Nanobody variants against an Fe(II)-dependent oxygenase superfamily protein

The target is an Fe(II)-dependent oxygenase superfamily protein from Gammaproteobacteria: MITQITRLLDASQTRKARAFVEQAEFVEGKATNRGSNIKNNEQISENDSDQSEIGRIVVQALLNNDDVLNTAFPRGVPSPTFSRYQPGMYYGLHMDEAIMNTKPKPLRTDLSVTVFLSSGDEYDGGELELWTGTEPQLVKLDAGDAVIYPTGLIHQVRPVTRGTRYAAVTWIQSQIPELKHRQVLSHYYQLVARMGHKADETDRLLMESVRTGLYRMWMEL

The starting nanobody, numbered sequentially along its chain, is: QVQLVESGGGVVQPGRSLRLSCAASGFISSIGSMGWYRQAPGKQRELVASITLIDGSTYYADSVKGRFTISRDNSKNTMYLQMNSLKPEDTAVYYCAKIDFIDGDYFEFVWGQGTQVTVSS

Computed backbone of the complex, before any changes:
């Protein structure tokens, strides 16, 4: 399940994040070897003291967003990294690691998040390509928009051929690790919404019984 | 482990007021936020109001602006939601939640169990 979020960051937050990445010092990603150059991008230096303020804005926007809340069931989010792709840069086909070595303890990467900080007309190429089965899905959103997708998808960032692609990247550890369980809960909430004013007191008690039962079976603390 | 416990819900007539409380057990970092979320019948959960702990900035959903006020008593580790001019549309389970920032690397999201607010004549 791929979730696109329009204006995850509002205009003010987007301007702040964009100003930060435009002034930040980027370092090159390392090539693994000459015959295998899957990663050719840049990321913000760990020494940039302002990174933590913008990272907090991004994480708070994610965790305060109702669509994120109701699709991802977030438990934890690592501090974001910030990427830059200039012409000729790309990140070839790969899948992300299942476990990140965050502090104070490792994080399971249930969902991947890309927050776009360049608008689609600022650059050519640079689409996030997601392998979802029969046809790849291409994602290229406006500044302040975000996409959330299962971390296990094979994906790439296609070569940028003009302009500069800025993005914040992070992950979500879900309280509900299994994609299918999150889909069942999504359908459950749609059913509750459709019942609306037709639900009587007994219906509401049974709805809570189902919800809490599913949480007890599937939610990890 | 931080736990959040809501109280103050109940049944009231339209136009009346309620005050919700959220008591937190454990240490609350000065970095992060606390907030109130609600789930009305037929709707998914939504953010109602939040307060950023470092500078006290507040956010309110458009549907409650001017009627609801979020506040915090740091000495008691308690957050409040004052709900004035209540409408039937405010009927929901209200949840206290916290976004906690841990060691600069990790944000944790913690929920309370919820308290029912019913606005009906």

Every structure and binding effect described here is a computational prediction, not a measurement.

1. Does proline in place of the binder's Tyr106 reduce binding to the target? Yes, it greatly reduces predicted binding. In the parent, the best design so far, this CDR3 tyrosine rests against target Gly76 and Leu107. With proline, the binder cannot be placed reliably. Proline both removes the aromatic ring and restricts the backbone, and either could be responsible.

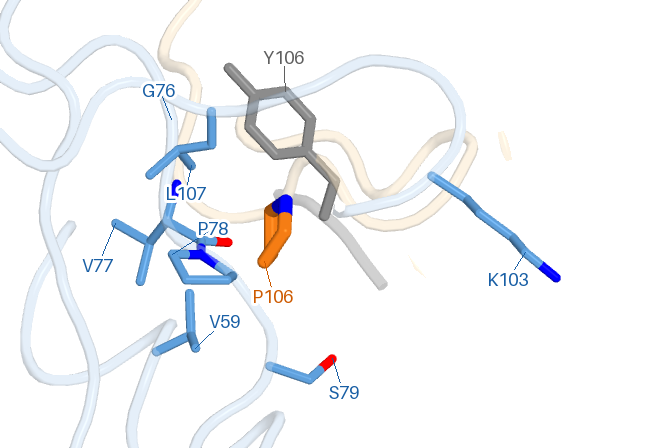
Proline (orange) in place of Tyr106 (gray), overlaid on the parent's pose, with target residues including Gly76 and Leu107 in blue. Throughout, dashed lines are the polar contacts of just the one model drawn; the text counts only contacts that most of the models share.

2. Does tryptophan in place of Phe107 make the binder–target association less stable? No, the modelled association becomes more stable. Like phenylalanine, this CDR3 tryptophan lies against target Arg56 and Val59 and pairs its backbone with Val77. Its larger ring system also meets Val77, and it gains a hydrogen bond to target Ser79, which plausibly explains the benefit. This variant becomes the parent.

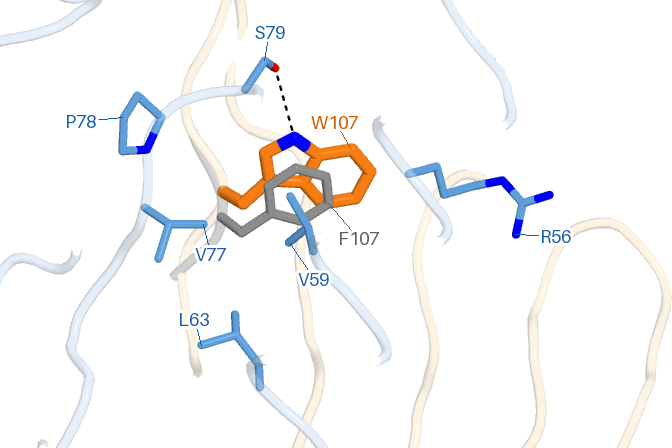
Tryptophan in place of Phe107, beside target Arg56, Val59, Val77 and Ser79.

3. Might alanine in place of Ile54, with proline in place of Tyr106, make this nanobody a weaker binder? Yes, it is predicted to be far weaker. Ile54 in CDR2 only grazes target Arg56, whereas Tyr106 covers target Gly76, Val77 and Leu107. No dependable binding arrangement emerges. Proline is the likelier cause, given its effect alone.

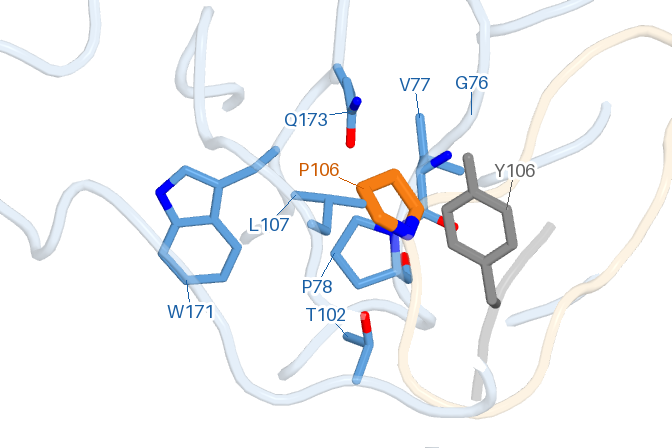
Proline in place of Tyr106, overlaid on the parent's pose near target Gly76, Val77 and Leu107.

4. Does the variant with aspartate in place of Tyr106 retain less affinity than the parent? Yes, it retains far less predicted affinity. The tyrosine's contacts with target Gly76, Val77 and Leu107 give way to an uncertain placement. A short, charged side chain is probably a poor substitute for a broad ring on this nonpolar patch.

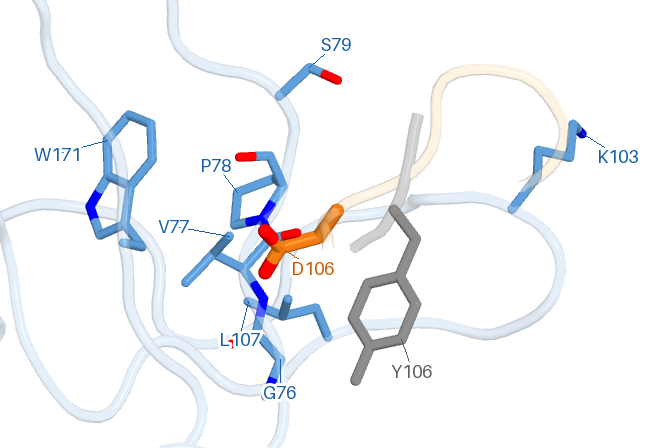
Aspartate in place of Tyr106, overlaid on the parent's pose near target Gly76, Pro78 and Leu107.

5. Does leucine in place of Phe101 reduce binding to the target? No, it increases computed binding. Both the old aromatic side chain and the smaller aliphatic one merely brush target Ser79 from this CDR3 position, so the contacts do not explain the gain. Leu101 joins Trp107 in the parent.

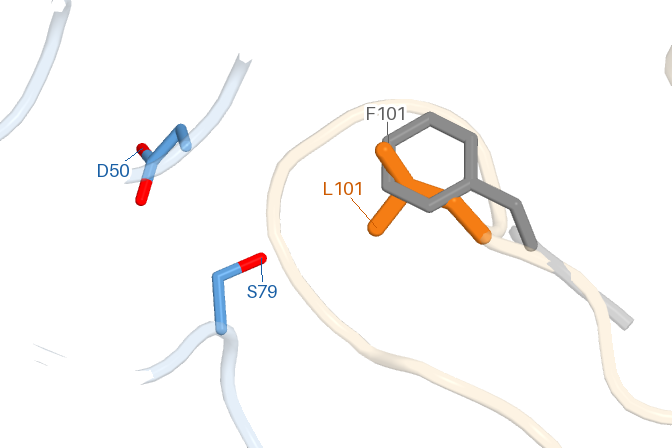
Leucine in place of Phe101, with target Asp50 and Ser79.

6. Do tyrosine in place of Ser33 and glutamate in place of Asp105 make the association less stable? Yes, it is predicted to become less stable. In CDR1, Ser33 hardly reaches target Gln60, while tyrosine presses against Gln60 and Asn64. In CDR3, glutamate keeps the hydrogen bonds to the target backbone at Ser79 and Lys103 but moves its packing from Thr102 to Lys103. Binder Trp107 loses its packing against Ser79, which may contribute, but neither mutation can be singled out.

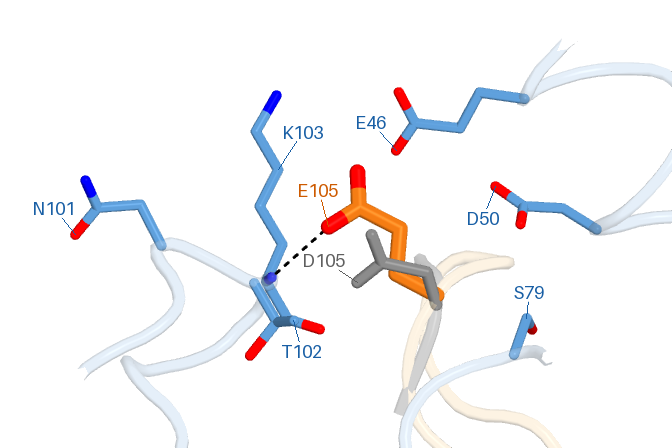
Glutamate in place of Asp105, with target Asp50, Ser79, Thr102 and Lys103.

7. Might leucine in place of Tyr106 make this nanobody a weaker binder? Yes, a much weaker binder is predicted. Where tyrosine lies on target Gly76 and Leu107, leucine finds no lasting contact, and the binder shifts. Hydrophobicity alone seems insufficient here, suggesting that the flat shape of the ring matters.

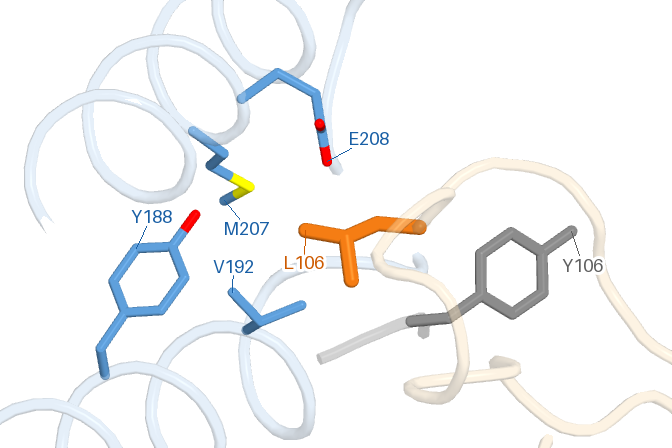
Leucine in place of Tyr106, with the binders overlaid near target Tyr188, Val192, Met207 and Glu208.

8. Does the variant with proline in place of Tyr106 retain less affinity than the current parent? Yes, its computed affinity is far lower. The ring's packing against target Gly76 and Leu107 is gone, and the binder sits differently, with proline against target Glu208. Having Leu101 and Trp107 apparently does not compensate.

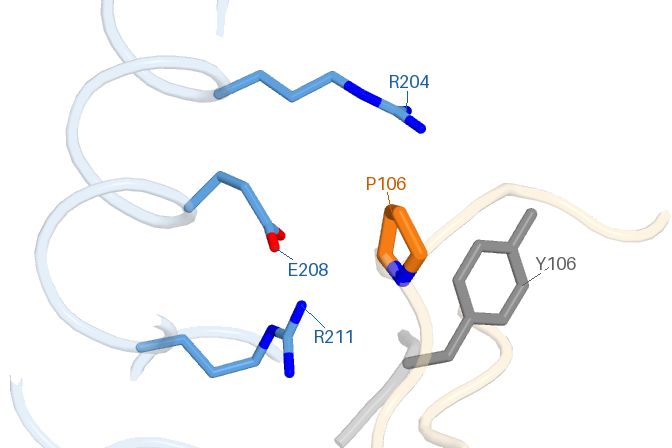
Proline in place of Tyr106, with the binders overlaid near target Arg204, Glu208 and Arg211.

9. Does threonine in place of Tyr106 reduce binding to the target? Yes, it sharply reduces predicted binding, and no trustworthy placement is found. Threonine offers a hydroxyl, as tyrosine does, but its short, branched side chain probably cannot span target Gly76 and Leu107 as the ring can.

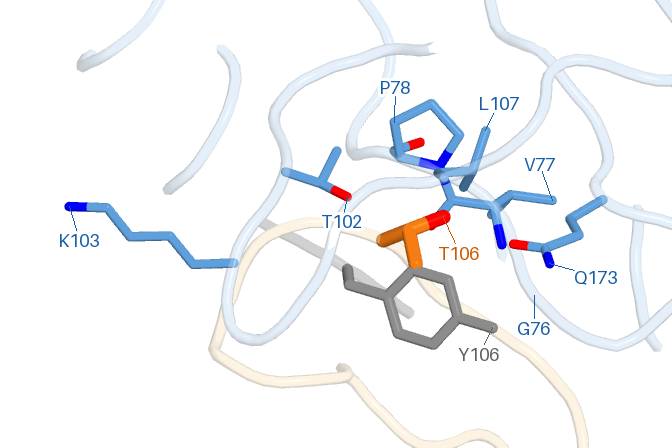
Threonine in place of Tyr106, overlaid on the parent's pose near target Gly76, Val77 and Leu107.

10. Does glycine in place of Asp105 make the association less stable? No, modelled stability is about the same. Glycine gives up packing against target Thr102 and a hydrogen bond to the Lys103 backbone, but also removes a negative charge near target Asp50. Backbone pairing with target Ser79 survives and gains a further hydrogen bond. These effects may cancel, and the parent keeps Asp105.

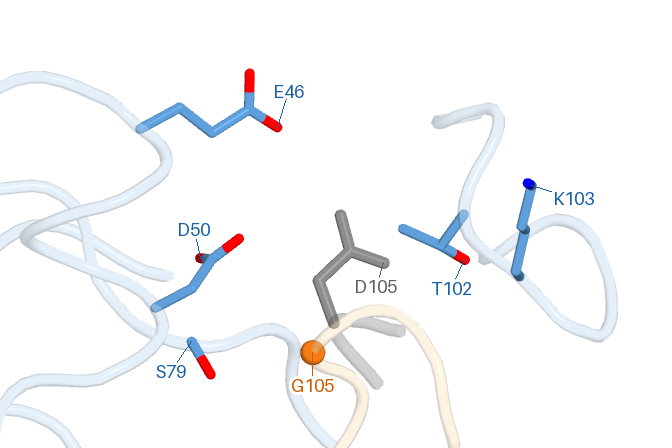
Glycine in place of Asp105, with target Asp50, Ser79, Thr102 and Lys103.

11. Might valine in place of Ile99, with tryptophan in place of Phe109, make this nanobody a weaker binder? Yes, it is expected to be far weaker. Both original CDR3 residues touch target Leu63, and Phe109 also meets target Leu69 and Pro74 and pairs its backbone with Arg75. In the variant, the binder moves and both replacements lie against target His197. Tryptophan may be too bulky for the original site, though valine's share is unknown.

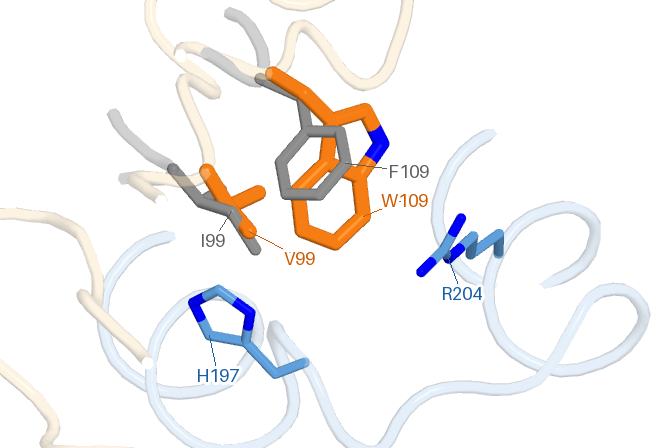
Valine in place of Ile99 and tryptophan in place of Phe109, with the binders overlaid near target His197 and Arg204.

12. Does the variant with valine in place of Thr52 and phenylalanine in place of Asp103 retain less affinity than the parent? Yes, it is predicted to retain far less. Thr52 in CDR2 only skims target Arg56 and Gln60, as Asp103 in CDR3 does target Lys103 and Pro104. The variant adopts another orientation, with valine on target Arg194 and phenylalanine among target Leu69, Phe73, Gln175, Tyr215 and Met219. A well-surrounded side chain does not guarantee a better interface overall.

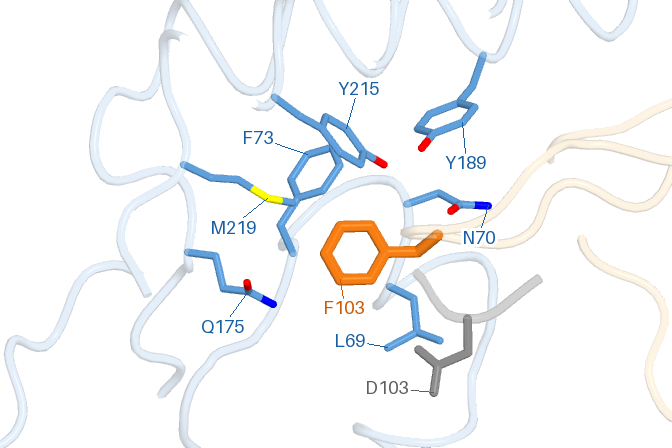
Phenylalanine in place of Asp103, with the binders overlaid near target Leu69, Phe73, Tyr215 and Met219.

13. Do phenylalanine in place of Asp103 and proline in place of Tyr106 reduce binding to the target? Yes, they reduce computed binding by a large margin. The binder again reorients, with phenylalanine in the same largely hydrophobic patch. Proline scarcely reaches target Glu208 and Arg211, and the tyrosine's contacts with Gly76 and Leu107 are lost. Phenylalanine may encourage this arrangement, but proline is damaging even alone.

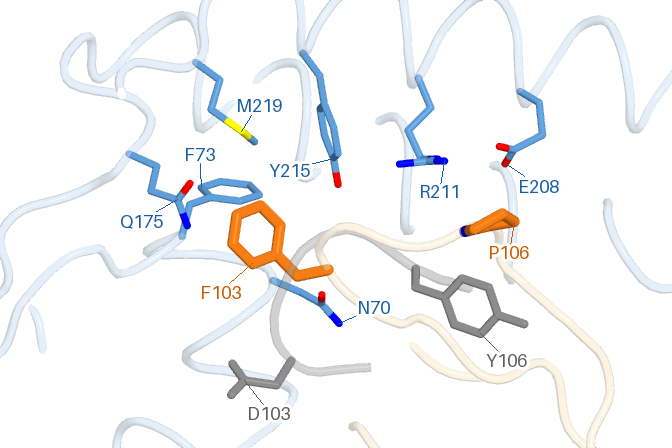
Phenylalanine in place of Asp103 and proline in place of Tyr106, with the binders overlaid near target Phe73, Glu208, Arg211 and Tyr215.

14. Does tyrosine in place of Phe109 make the association less stable? Yes, the predicted association becomes far less stable. Phenylalanine nestles against target Leu63, Leu69 and Pro74, whereas tyrosine hydrogen-bonds to the backbone of target Gly196 in a displaced complex. The only addition is a hydroxyl, so the original site may lack either room or a polar partner for it.

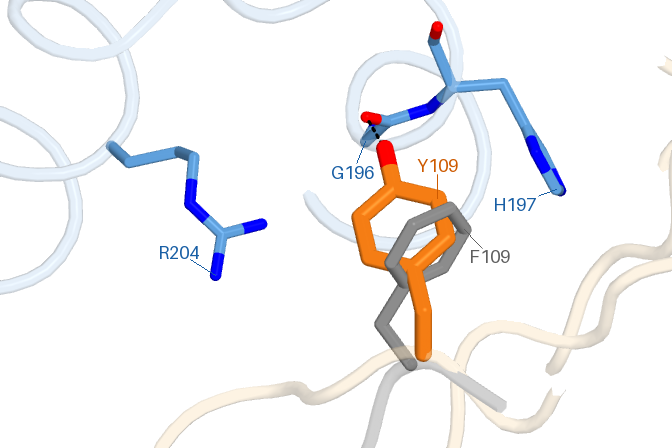
Tyrosine in place of Phe109, with the binders overlaid near target Gly196, His197 and Arg204.

15. Might threonine in place of Ser33, with phenylalanine in place of Tyr106, make this nanobody a weaker binder? Not weaker, just about equivalent in the prediction. Threonine turns a glancing contact with target Gln60 into packing and a hydrogen bond. Phenylalanine keeps target Gly76 and Leu107 and adds Val77 and Pro78. The tyrosine hydroxyl thus looks dispensable, although threonine could be masking a cost. Neither mutation is carried forward.

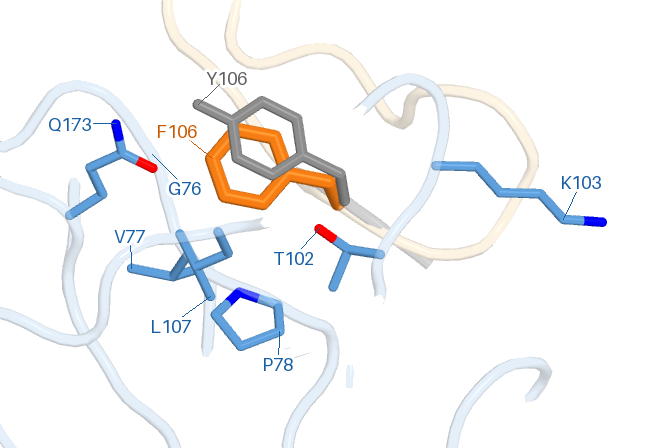
Phenylalanine in place of Tyr106, with target Gly76, Val77, Pro78 and Leu107.

16. Does the variant with serine in place of Asp105 and leucine in place of Phe109 retain less affinity than the parent? No, it holds more predicted affinity. Both positions keep their backbone pairing, with target Ser79 and Arg75 respectively. Serine removes the like charge near target Asp50 but loses Thr102 and Lys103, while leucine gives up the ring's hydrophobic contacts. Elsewhere, binder Tyr37 gains a hydrogen bond to the backbone of target Leu63, and binder Thr52 gains one to target Gln60. Less repulsion and less bulk may let the binder settle better, but neither mutation is tested alone. Both enter the parent.

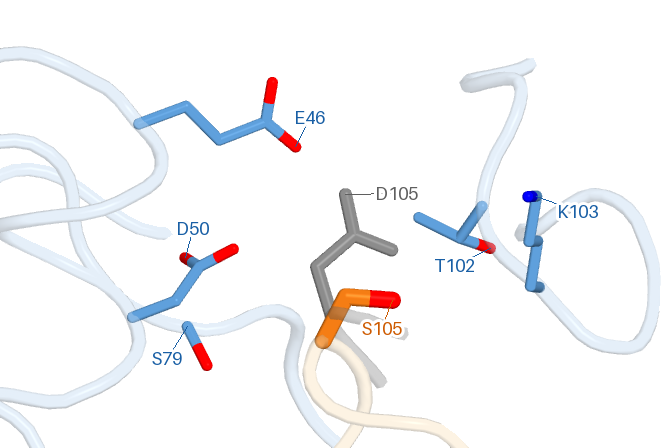
Serine in place of Asp105, with target Asp50, Ser79, Thr102 and Lys103.

17. Does asparagine in place of Ser105 reduce binding to the target? No, predicted binding holds. Both neutral residues make the same backbone hydrogen bond with target Ser79, suggesting that this position works mainly through its backbone. The parent keeps serine.

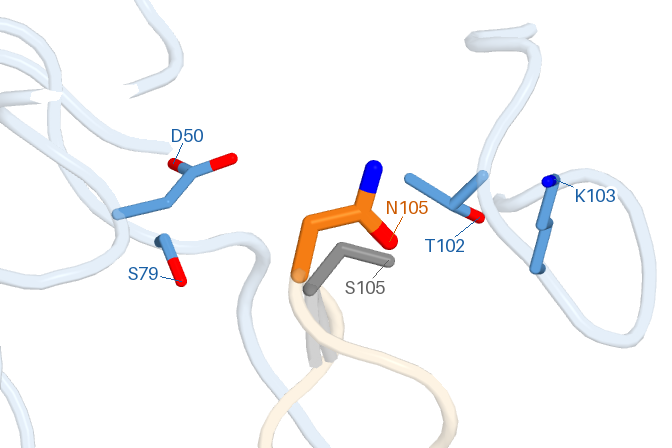
Asparagine in place of Ser105, with target Asp50, Ser79, Thr102 and Lys103.

The best design overall is variant 16, which carries Leu101, Ser105, Trp107 and Leu109 and is predicted to bind far better than the starting nanobody.

Its sequence is: QVQLVESGGGVVQPGRSLRLSCAASGFISSIGSMGWYRQAPGKQRELVASITLIDGSTYYADSVKGRFTISRDNSKNTMYLQMNSLKPEDTAVYYCAKIDLIDGSYWELVWGQGTQVTVSS

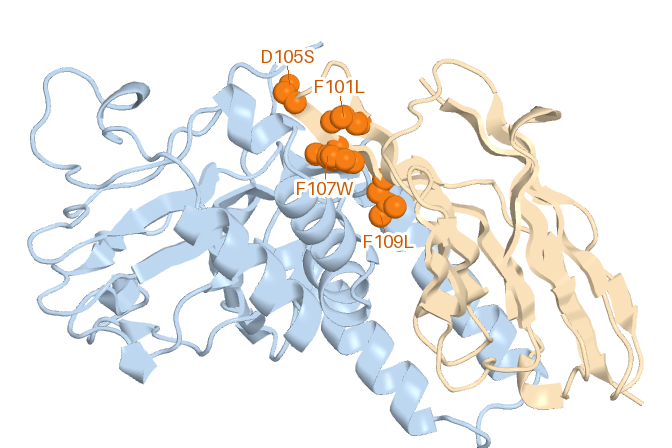
The whole final complex, with the target pale blue, the binder pale orange and side chains that differ from the start as orange spheres.

The predictions favor a binder whose CDR3 runs along a target strand, with backbone hydrogen bonds from binder positions 105, 107 and 109 to target Ser79, Val77 and Arg75. Binder framework residues Tyr37, Arg45, Leu47 and Trp111 also meet the target between Leu63 and Asn70, though no variant tests them.

Among the binder's side chains, the predictions favor an aromatic ring at 106, either tyrosine or probably phenylalanine, over target Gly76 and Leu107. They prefer tryptophan to phenylalanine at 107, against target Arg56, Val59 and Ser79, and leucine at 101 for reasons the contacts leave open. Position 105 accepts small neutral residues, and serine there does well together with leucine at 109.

The choices to avoid, by prediction, are proline, aspartate, leucine or threonine at 106 and tyrosine at 109. Tryptophan at 109, phenylalanine at 103 and the pairing of tyrosine at 33 with glutamate at 105 also look unfavorable, although that evidence comes only from combined mutations.